The target is a bacterial DUF1844 domain-containing protein, possibly a single domain of it. The site spans neighbouring helices and a loop, and the binder is a nanobody, numbered sequentially along its chain.

Target: MEKHTTEPLDYPQVNFTNFVISLSTSALFQFGDFPEYEGGKAEKNLPAAKQTIDILDMLNEKTKGNLDQNEASLIQGVLYELKMRYVKEKV

Starting nanobody: EVQLVESGGGLVQAGGSLRLFCAASGFVNRLDVMAWLRQAPGKRREWVALIVLEDYTKYADSVKDRFTISRDNAKNTVSLQMNSLKPEDTAIYFCARTRLSSEPLWGQGTQVTVSS

This is the structural model for those sequences.
Amino acid sequence: MEKHTTEPLDYPQVNFTNFVISLSTSALFQFGDFPEYEGGKAEKNLPAAKQTIDILDMLNEKTKGNLDQNEASLIQGVLYELKMRYVKEKV
Amino acid sequence: EVQLVESGGGLVQAGGSLRLFCAASGFVNRLDVMAWLRQAPGKRREWVALIVLEDYTKYADSVKDRFTISRDNAKNTVSLQMNSLKPEDTAIYFCARTRLSSEPLWGQGTQVTVSS
Repeated sequence: MEKHTTEPLDYPQVNFTNFVISLSTSALFQFGDFPEYEGGKAEKNLPAAKQTIDILDMLNEKTKGNLDQNEASLIQGVLYELKMRYVKEKV
Repeated sequence: EVQLVESGGGLVQAGGSLRLFCAASGFVNRLDVMAWLRQAPGKRREWVALIVLEDYTKYADSVKDRFTISRDNAKNTVSLQMNSLKPEDTAIYFCARTRLSSEPLWGQGTQVTVSS
């Protein structure tokens, strides 16, 4: 019986890339793309999505000059795409 | 342009295992979020798991430690290994591709039935 699960490997490794991805996926949940559980509330929460984008903006600013090429490209791309999505969601 | 086709569903006994596959036609961007969702009879569709890049994964609490999502970029497929299945896992399972800038695109779904 293979019930062997390596607990530490079930969570993403902590690094800048995974942190940015975690925030970007949180924004997708806040846009309502991934409903959780029957009976739970999986509603759009645009104010929370805006807050997540603002956190990413602040993170990008505070890390200027301290990111490798892949990290900088990632956070800038994530910000661009999420800001585009946010504009589409506003009336 | 991208189309998603799920396969691997079927009937399995409680405690058993099943592996679902999602084949994507067309280009899938590295930042695309690939996900599995499911819809049980009479319930709303709920998120199960997601994967971004090669190895960033996240799971719904109800399937954590039992399900594993993985991605094979060479075959342009996403899979969901489901272990220790329970009757409450019975649902139609959907593969989804989501870009950060837009809403998800869905596949047609594959039925999973877990008998007691």

All structures and effects described here are computed, not measured. Each candidate makes substitutions in the nanobody and is compared with the best design so far.

Is Glu103Arg a neutral change for binding?

Prediction: No, it's beneficial, and it is carried forward. This CDR3 glutamate sits near the target's Glu89, a like charge. Arginine forms a salt bridge there instead, which apparently outweighs its closeness to the target's positive Lys44 and Arg85.

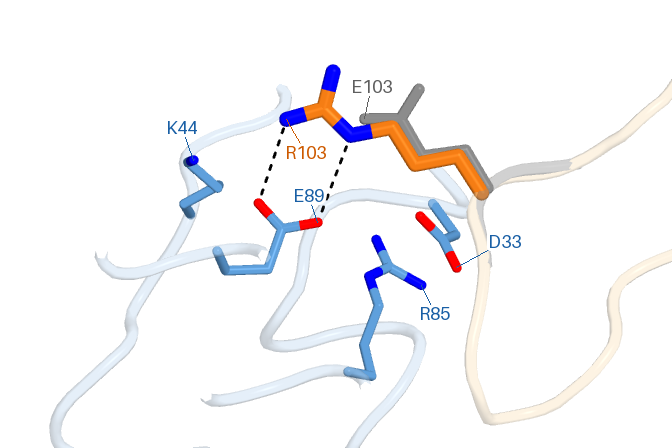
Glu103Arg near the target's Lys44, Arg85 and Glu89, with the old side chain gray, the new one orange and target residues blue. Only one of the repeated predictions is pictured each time, with dashes for its possible hydrogen bonds; the text goes by what most predictions agree on, which may be fewer bonds.

Would you keep or drop a candidate with Val33His, Leu50Trp and Pro104Val?

Prediction: Drop it; binding suffers badly. CDR1's Val33 and CDR2's Leu50 both lie against the target's Phe34, whereas their larger replacements meet its Thr25 instead. Framework Trp47 also loses Phe34 and a backbone hydrogen bond to the target's Pro35, while Val104 in CDR3 only grazes the target's Asp33. Disrupted packing around Phe34 is a plausible cause.

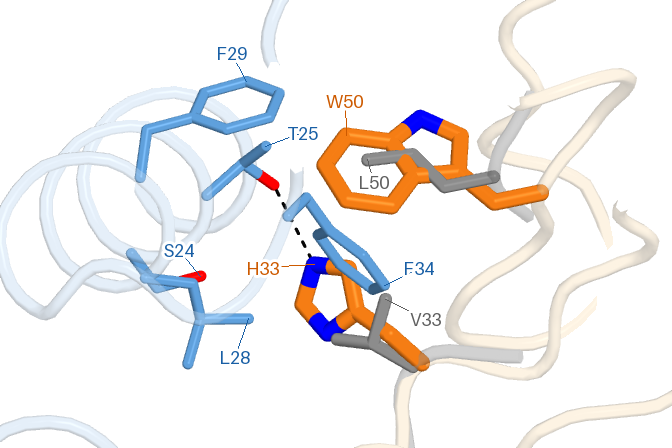
Val33His and Leu50Trp with the target's Thr25, Leu28, Phe29 and Phe34.

Would you expect Thr98Asn to help this binder engage the target?

Prediction: No, engagement seems unaffected, so threonine stays for now. This CDR3 residue rests on the target's Leu28. Asparagine keeps that contact, reaches the target's Phe34 and hydrogen-bonds to its Asp33. The added contacts don't explain the unchanged result.

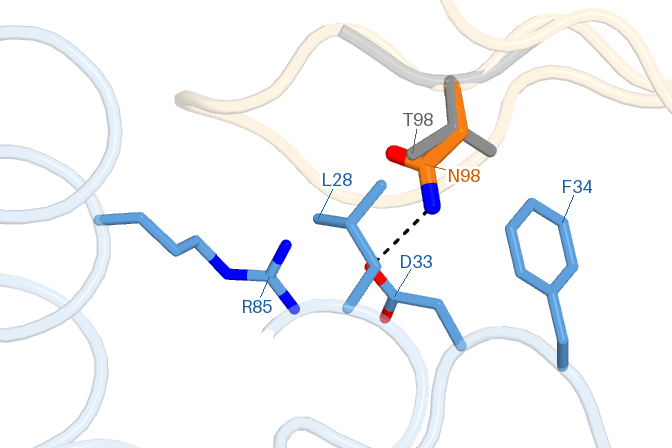
Thr98Asn with the target's Leu28, Asp33 and Phe34.

How would Ala35Leu, Lys58Pro and Ser102Asp change engagement?

Prediction: They weaken it greatly and are dropped. Leu35 in CDR1 still touches the target's Phe34, but the binder's Trp47 no longer does, suggesting crowding. Pro58 in CDR2 loses a faint contact with the target's Phe29, and Asp102 in CDR3 retains the backbone hydrogen bond to its Arg85. No substitution can be blamed alone.

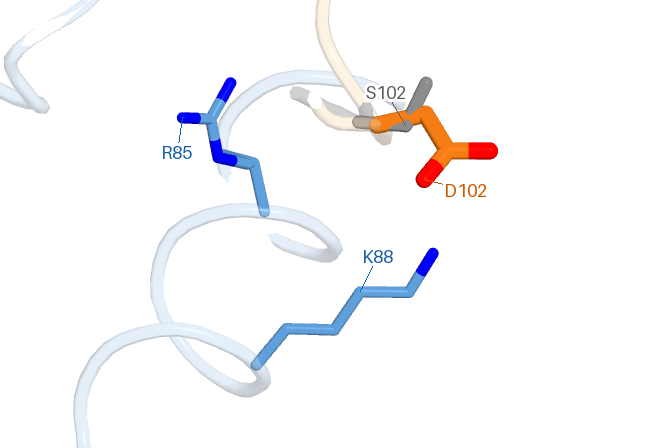
Ser102Asp beside the target's Arg85 and Lys88.

Is Pro104Asn neutral as far as binding goes?

Prediction: No, it's detrimental, so proline stays. Proline nestles against the target's Asp33, whereas asparagine hydrogen-bonds to that residue's backbone. The bond may not repay the loss of a ring that both packs and stiffens CDR3.

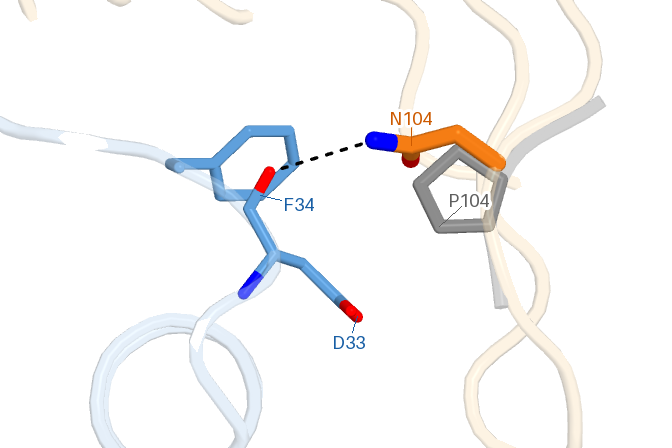
Pro104Asn beside the target's Asp33 and Phe34.

Would you keep or drop a candidate with Leu31Arg, Thr98Asn and Arg99Asn?

Prediction: Keep it; binding improves, and all three are carried forward. In CDR1, Arg31 preserves leucine's contact with the target's Leu74, reaches its Gly77 and forms a salt bridge with its Glu81. Asn98 again hydrogen-bonds to the target's Asp33. Asn99 brushes the target's Glu81, where Arg99 had no steady partner. Since Thr98Asn alone was neutral, the gain probably needs at least one of the other substitutions.

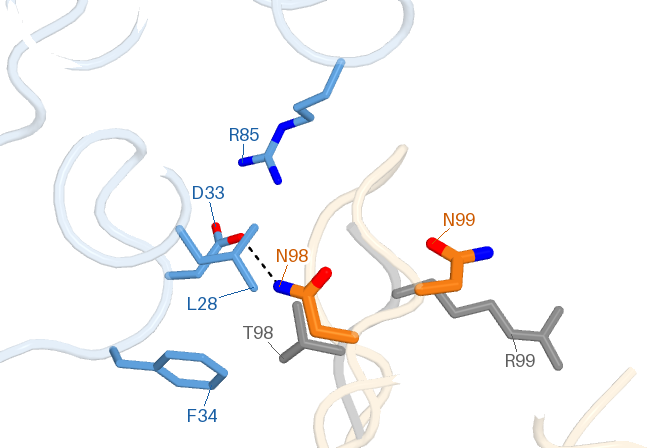
Thr98Asn and Arg99Asn with the target's Leu28, Asp33, Phe34 and Arg85.

Would you expect Arg31His, Ser101Glu and Arg103His to help engagement?

Prediction: No, they should hinder it, and are set aside. The histidines give up salt bridges with the target's Glu81 and Glu89 for hydrogen bonds to its Glu81 and Arg85. In CDR3, Glu101 gains a salt bridge with the target's Lys88 but loses serine's hydrogen bond to its Glu81. Overall, this acidic stretch of helix seems to get a poorer charge match.

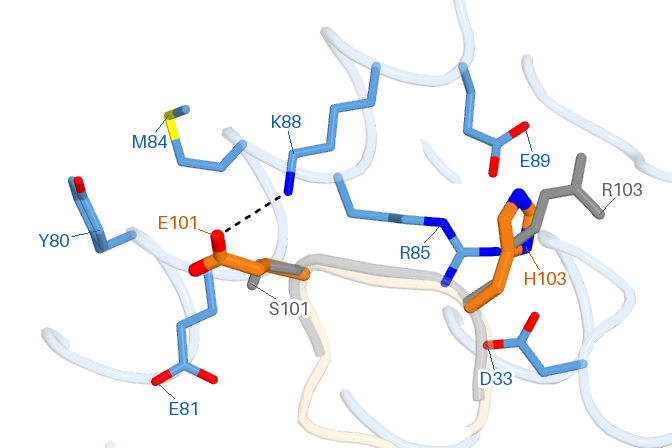
Ser101Glu and Arg103His with the target's Glu81, Arg85, Lys88 and Glu89.

How would Leu100Val change engagement with the target?

Prediction: It weakens engagement sharply and is dropped. From CDR3, leucine reaches the target's Leu28, Val78 and Glu81. The shorter valine touches the target's Glu81 and Leu82 but loses Leu28 and Val78, probably leaving a hydrophobic hollow underfilled.

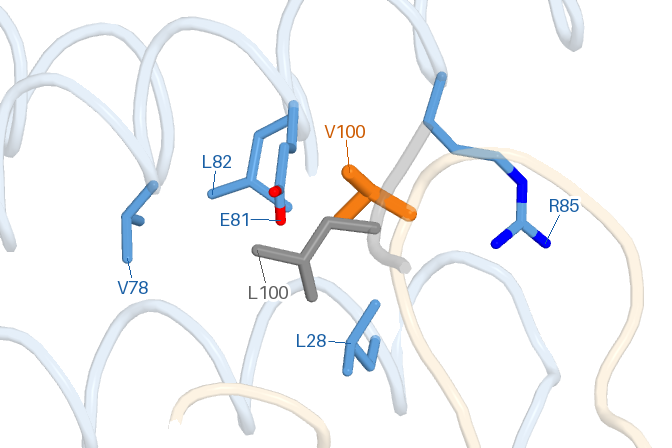
Leu100Val among the target's Leu28, Val78, Glu81 and Leu82.

Is Ser101Glu on its own a neutral change?

Prediction: No, it's detrimental, so serine stays. Glutamate touches the target's Met84 and pairs with its Lys88, but the hydrogen bonds to Glu81 and Lys88 made by the serine residue are lost. A negative charge against the target's Glu81 may cost more than the salt bridge returns.

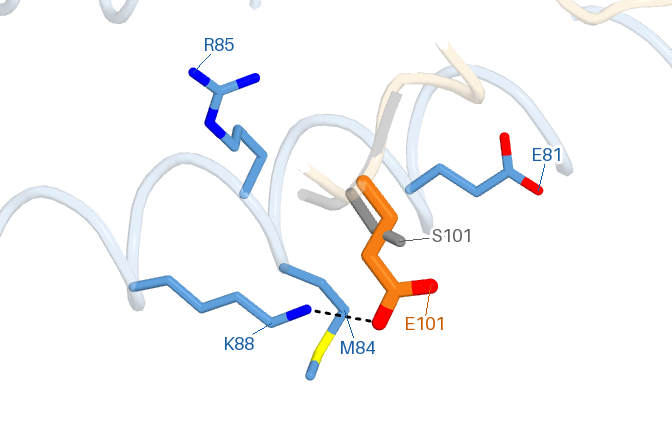
Ser101Glu with the target's Glu81, Met84 and Lys88.

Would you keep or drop a candidate with Leu50Ala, Tyr56Phe and Arg103Gly?

Prediction: Drop it; binding suffers severely, and no reliable complex is modelled. Leu50 covered the target's Thr25, Phe29 and Phe34, while CDR2's Tyr56 lay on its Asn18, Ile21 and Ser22. The substitutions remove hydrophobic bulk, a hydroxyl and the salt-bridging arginine together, so their separate costs are unknown.

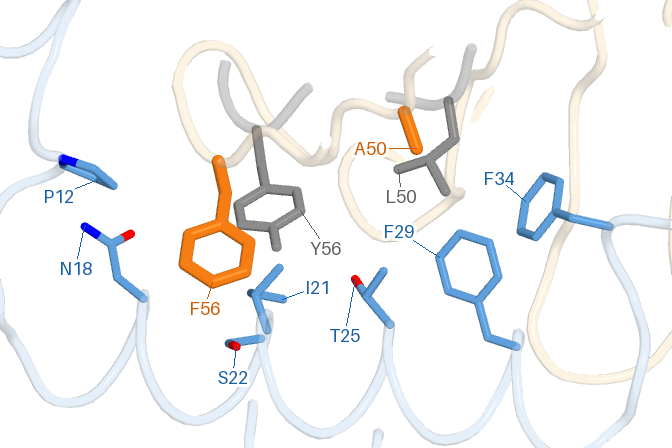
Tyr56Phe and Leu50Ala with the target's Asn18, Ile21, Ser22, Phe29 and Phe34.

Would you expect Arg31Gly, Leu100Asp and Pro104Lys to help engagement?

Prediction: No, they should hinder it greatly, and are discarded. The candidate's placement is too uncertain to read contacts from. Glycine removes the side chain that paired with the target's Glu81, and lysine replaces the proline ring. Aspartate would put a charge by the target's Leu28, Val78 and Glu81, likely a poor fit.

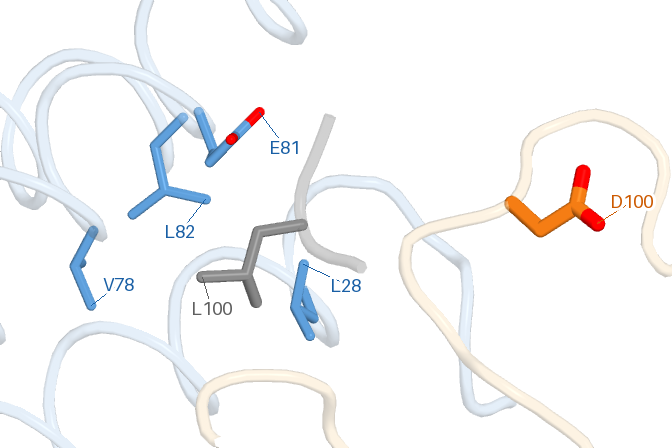
Leu100Asp laid onto the earlier design's pose, with the target's Leu28, Val78, Glu81 and Leu82.

How would Val52Tyr, Tyr56Leu and Ser101Leu change engagement?

Prediction: They weaken it greatly, leaving no dependable binding arrangement, and are dropped. Val52 and Tyr56 in CDR2 both rested on the target's Ile21, so enlarging one and shrinking the other may spoil that fit. Leucine also lacks the hydroxyl that Ser101 offers the target's Glu81.

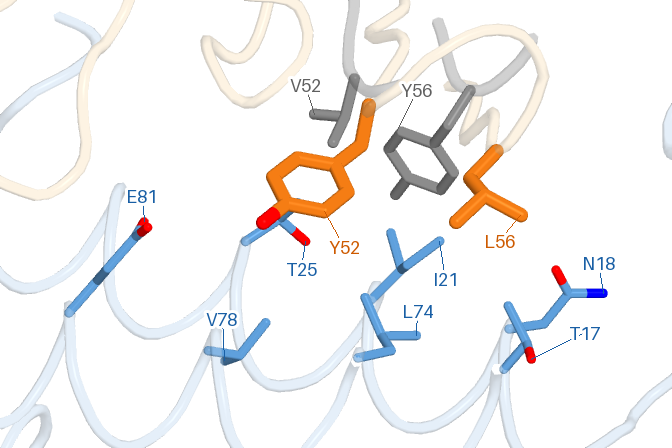
Tyr56Leu and Val52Tyr with the target's Asn18, Ile21 and Thr25.

Is the combination of Ala35Ser, Asn99Asp and Arg103His neutral?

Prediction: No, it's strongly detrimental and is not kept. Ser35 only skims the target's Phe34, Asp99 brings a like charge near its Glu81, and His103 trades the salt bridge with its Glu89 for a hydrogen bond to its Arg85. The binder shifts, and Ser101 loses its hydrogen bond to the target's Glu81. Poorer packing and repulsion may both contribute.

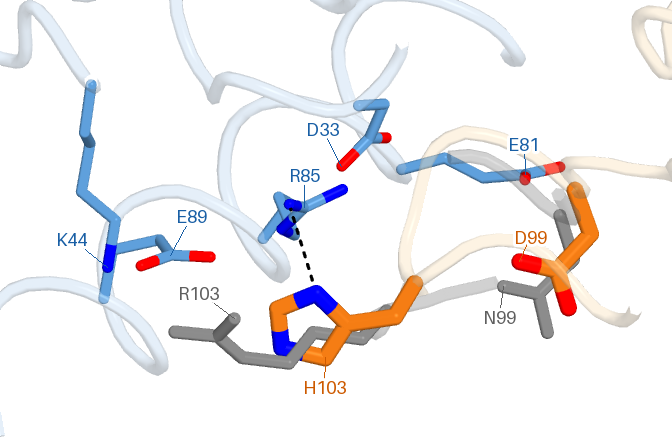
Arg103His and Asn99Asp with the target's Glu81, Arg85 and Glu89.

Would you keep or drop a candidate with Leu50Ala, Ser101Ala and Pro104Gly?

Prediction: Drop it; binding suffers heavily, and the binder cannot be placed with confidence. The smaller residues strip away leucine's bulk at the target's Phe29 and Phe34, serine's hydroxyl at its Glu81, and proline's ring at its Asp33. Glycine may also loosen CDR3.

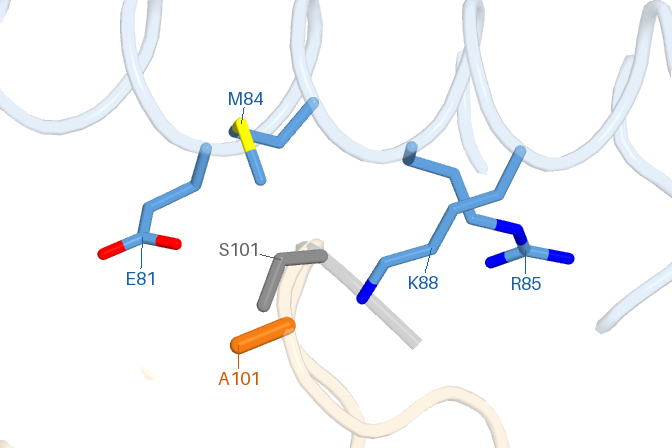
Ser101Ala laid onto the earlier design's pose, with the target's Glu81, Arg85 and Lys88.

Would you expect Pro104Val alone to help engagement?

Prediction: No, it should hinder engagement, so proline stays. Valine scarcely meets the target's Asp33, and the binder's Ser102 loses its backbone hydrogen bond to the target's Arg85. With both polar and nonpolar replacements faring worse, proline's particular shape seems to matter.

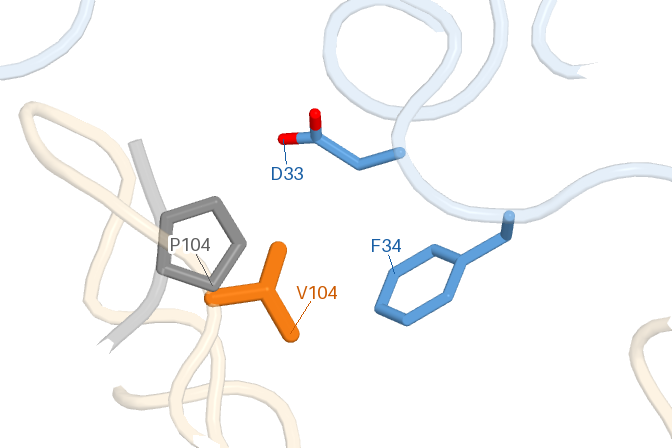
Pro104Val beside the target's Asp33 and Phe34.

How would Leu100Trp change engagement with the target?

Prediction: It strengthens engagement and is carried forward. Tryptophan keeps leucine's contacts with the target's Leu28, Val78 and Glu81 and extends to its Ser24, Thr25 and Leu82. The broad ring probably fills the hollow between the helices more completely. The gain comes even though the binder's Arg31 loses its salt bridge.

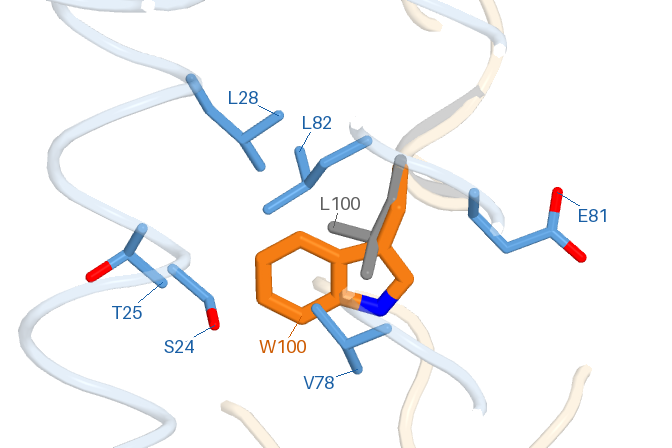
Leu100Trp among the target's Ser24, Thr25, Leu28, Val78, Glu81 and Leu82.

Is Trp100Gln a neutral change for binding?

Prediction: No, it's detrimental, so tryptophan stays. Glutamine retains only the target's Leu28 and Leu82. A slimmer, polar side chain seems less able to cover this largely nonpolar surface.

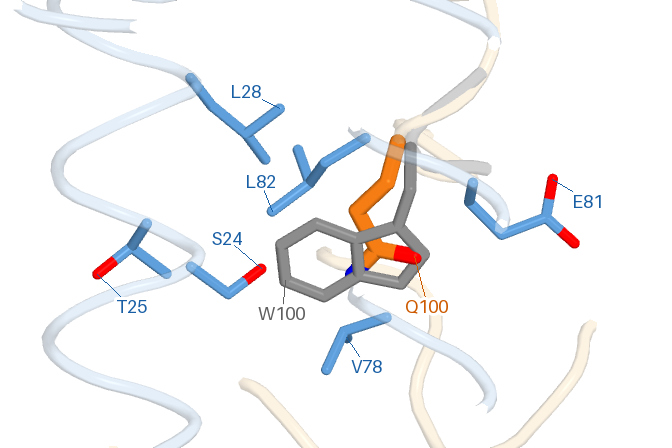
Trp100Gln among the target's Ser24, Thr25, Leu28, Val78, Glu81 and Leu82.

Would you keep or drop a candidate with Trp100Leu, Arg103Glu and Pro104Ala?

Prediction: Drop it; binding suffers badly. Leu100 covers less of the hollow, Glu103 again faces the like charge of the target's Glu89, and Ala104 has no steady contact. Two separately favorable substitutions are undone here, so alanine's share is unclear.

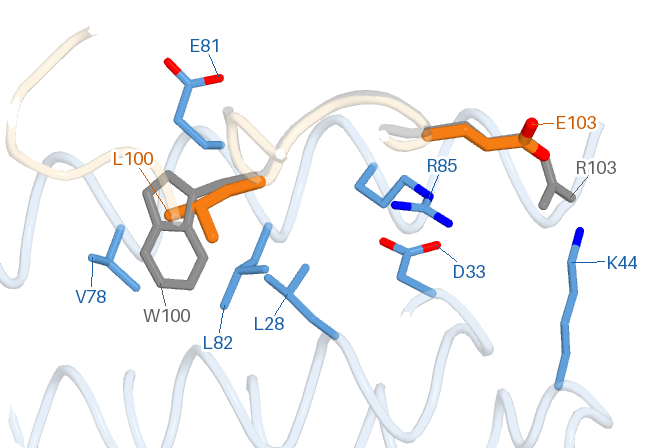
Trp100Leu and Arg103Glu with the target's Leu28, Val78, Glu81 and Arg85.

Would you expect Val33Leu to help engagement?

Prediction: No, it should hinder engagement, so valine stays. Leucine keeps the target's Phe34 but exchanges its Leu28 for Thr25. The binder's Leu50 loses the target's Phe34, and Trp100 loses its Thr25, suggesting that the extra bulk displaces neighbours.

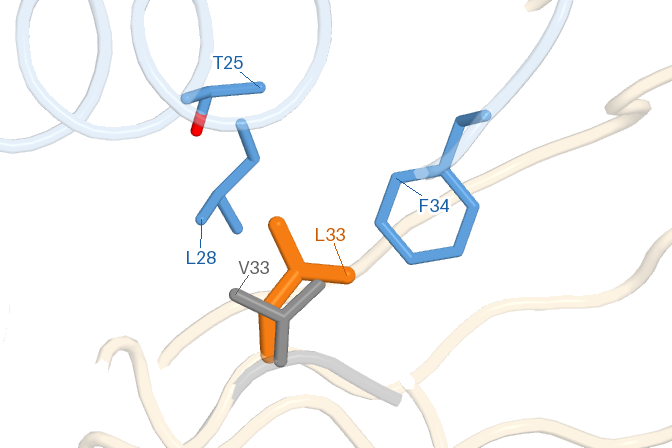
Val33Leu with the target's Thr25, Leu28 and Phe34.

The best design overall carries Leu31Arg, Thr98Asn, Arg99Asn, Leu100Trp and Glu103Arg. It is predicted to bind far better than the starting nanobody, with a confidently modelled interface.

Final nanobody: EVQLVESGGGLVQAGGSLRLFCAASGFVNRRDVMAWLRQAPGKRREWVALIVLEDYTKYADSVKDRFTISRDNAKNTVSLQMNSLKPEDTAIYFCARNNWSSRPLWGQGTQVTVSS

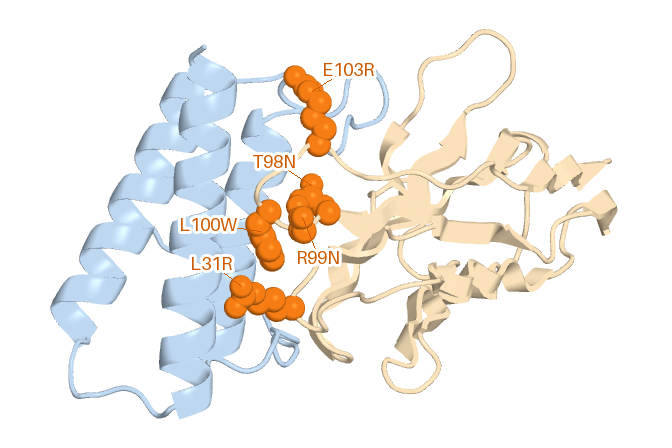
The final complex, with the target pale blue, the binder pale orange and side chains that differ from the start as orange spheres.

For this target, the predictions favor a large hydrophobic side chain at binder position 100, with tryptophan the best tried and valine or glutamine to be avoided. Around the target's Phe34, they favor leaving the binder's Val33, Ala35, Trp47 and Leu50 in place, since even modest enlargement at position 33 hurts. The binder's Val52, Leu53 and Tyr56 cover the target's Ile21, though none was tested alone.

On the polar side, the predictions favor Arg103 opposite the target's Glu89, a small hydrogen-bonding Ser101 at its Glu81, and Pro104 against its Asp33. The binder's Arg31, Asn98 and Asn99 are supported only as a group. Avoid acidic side chains beside the target's Glu81 and Glu89, and do not assume that a new hydrogen bond or salt bridge repays the contacts it replaces.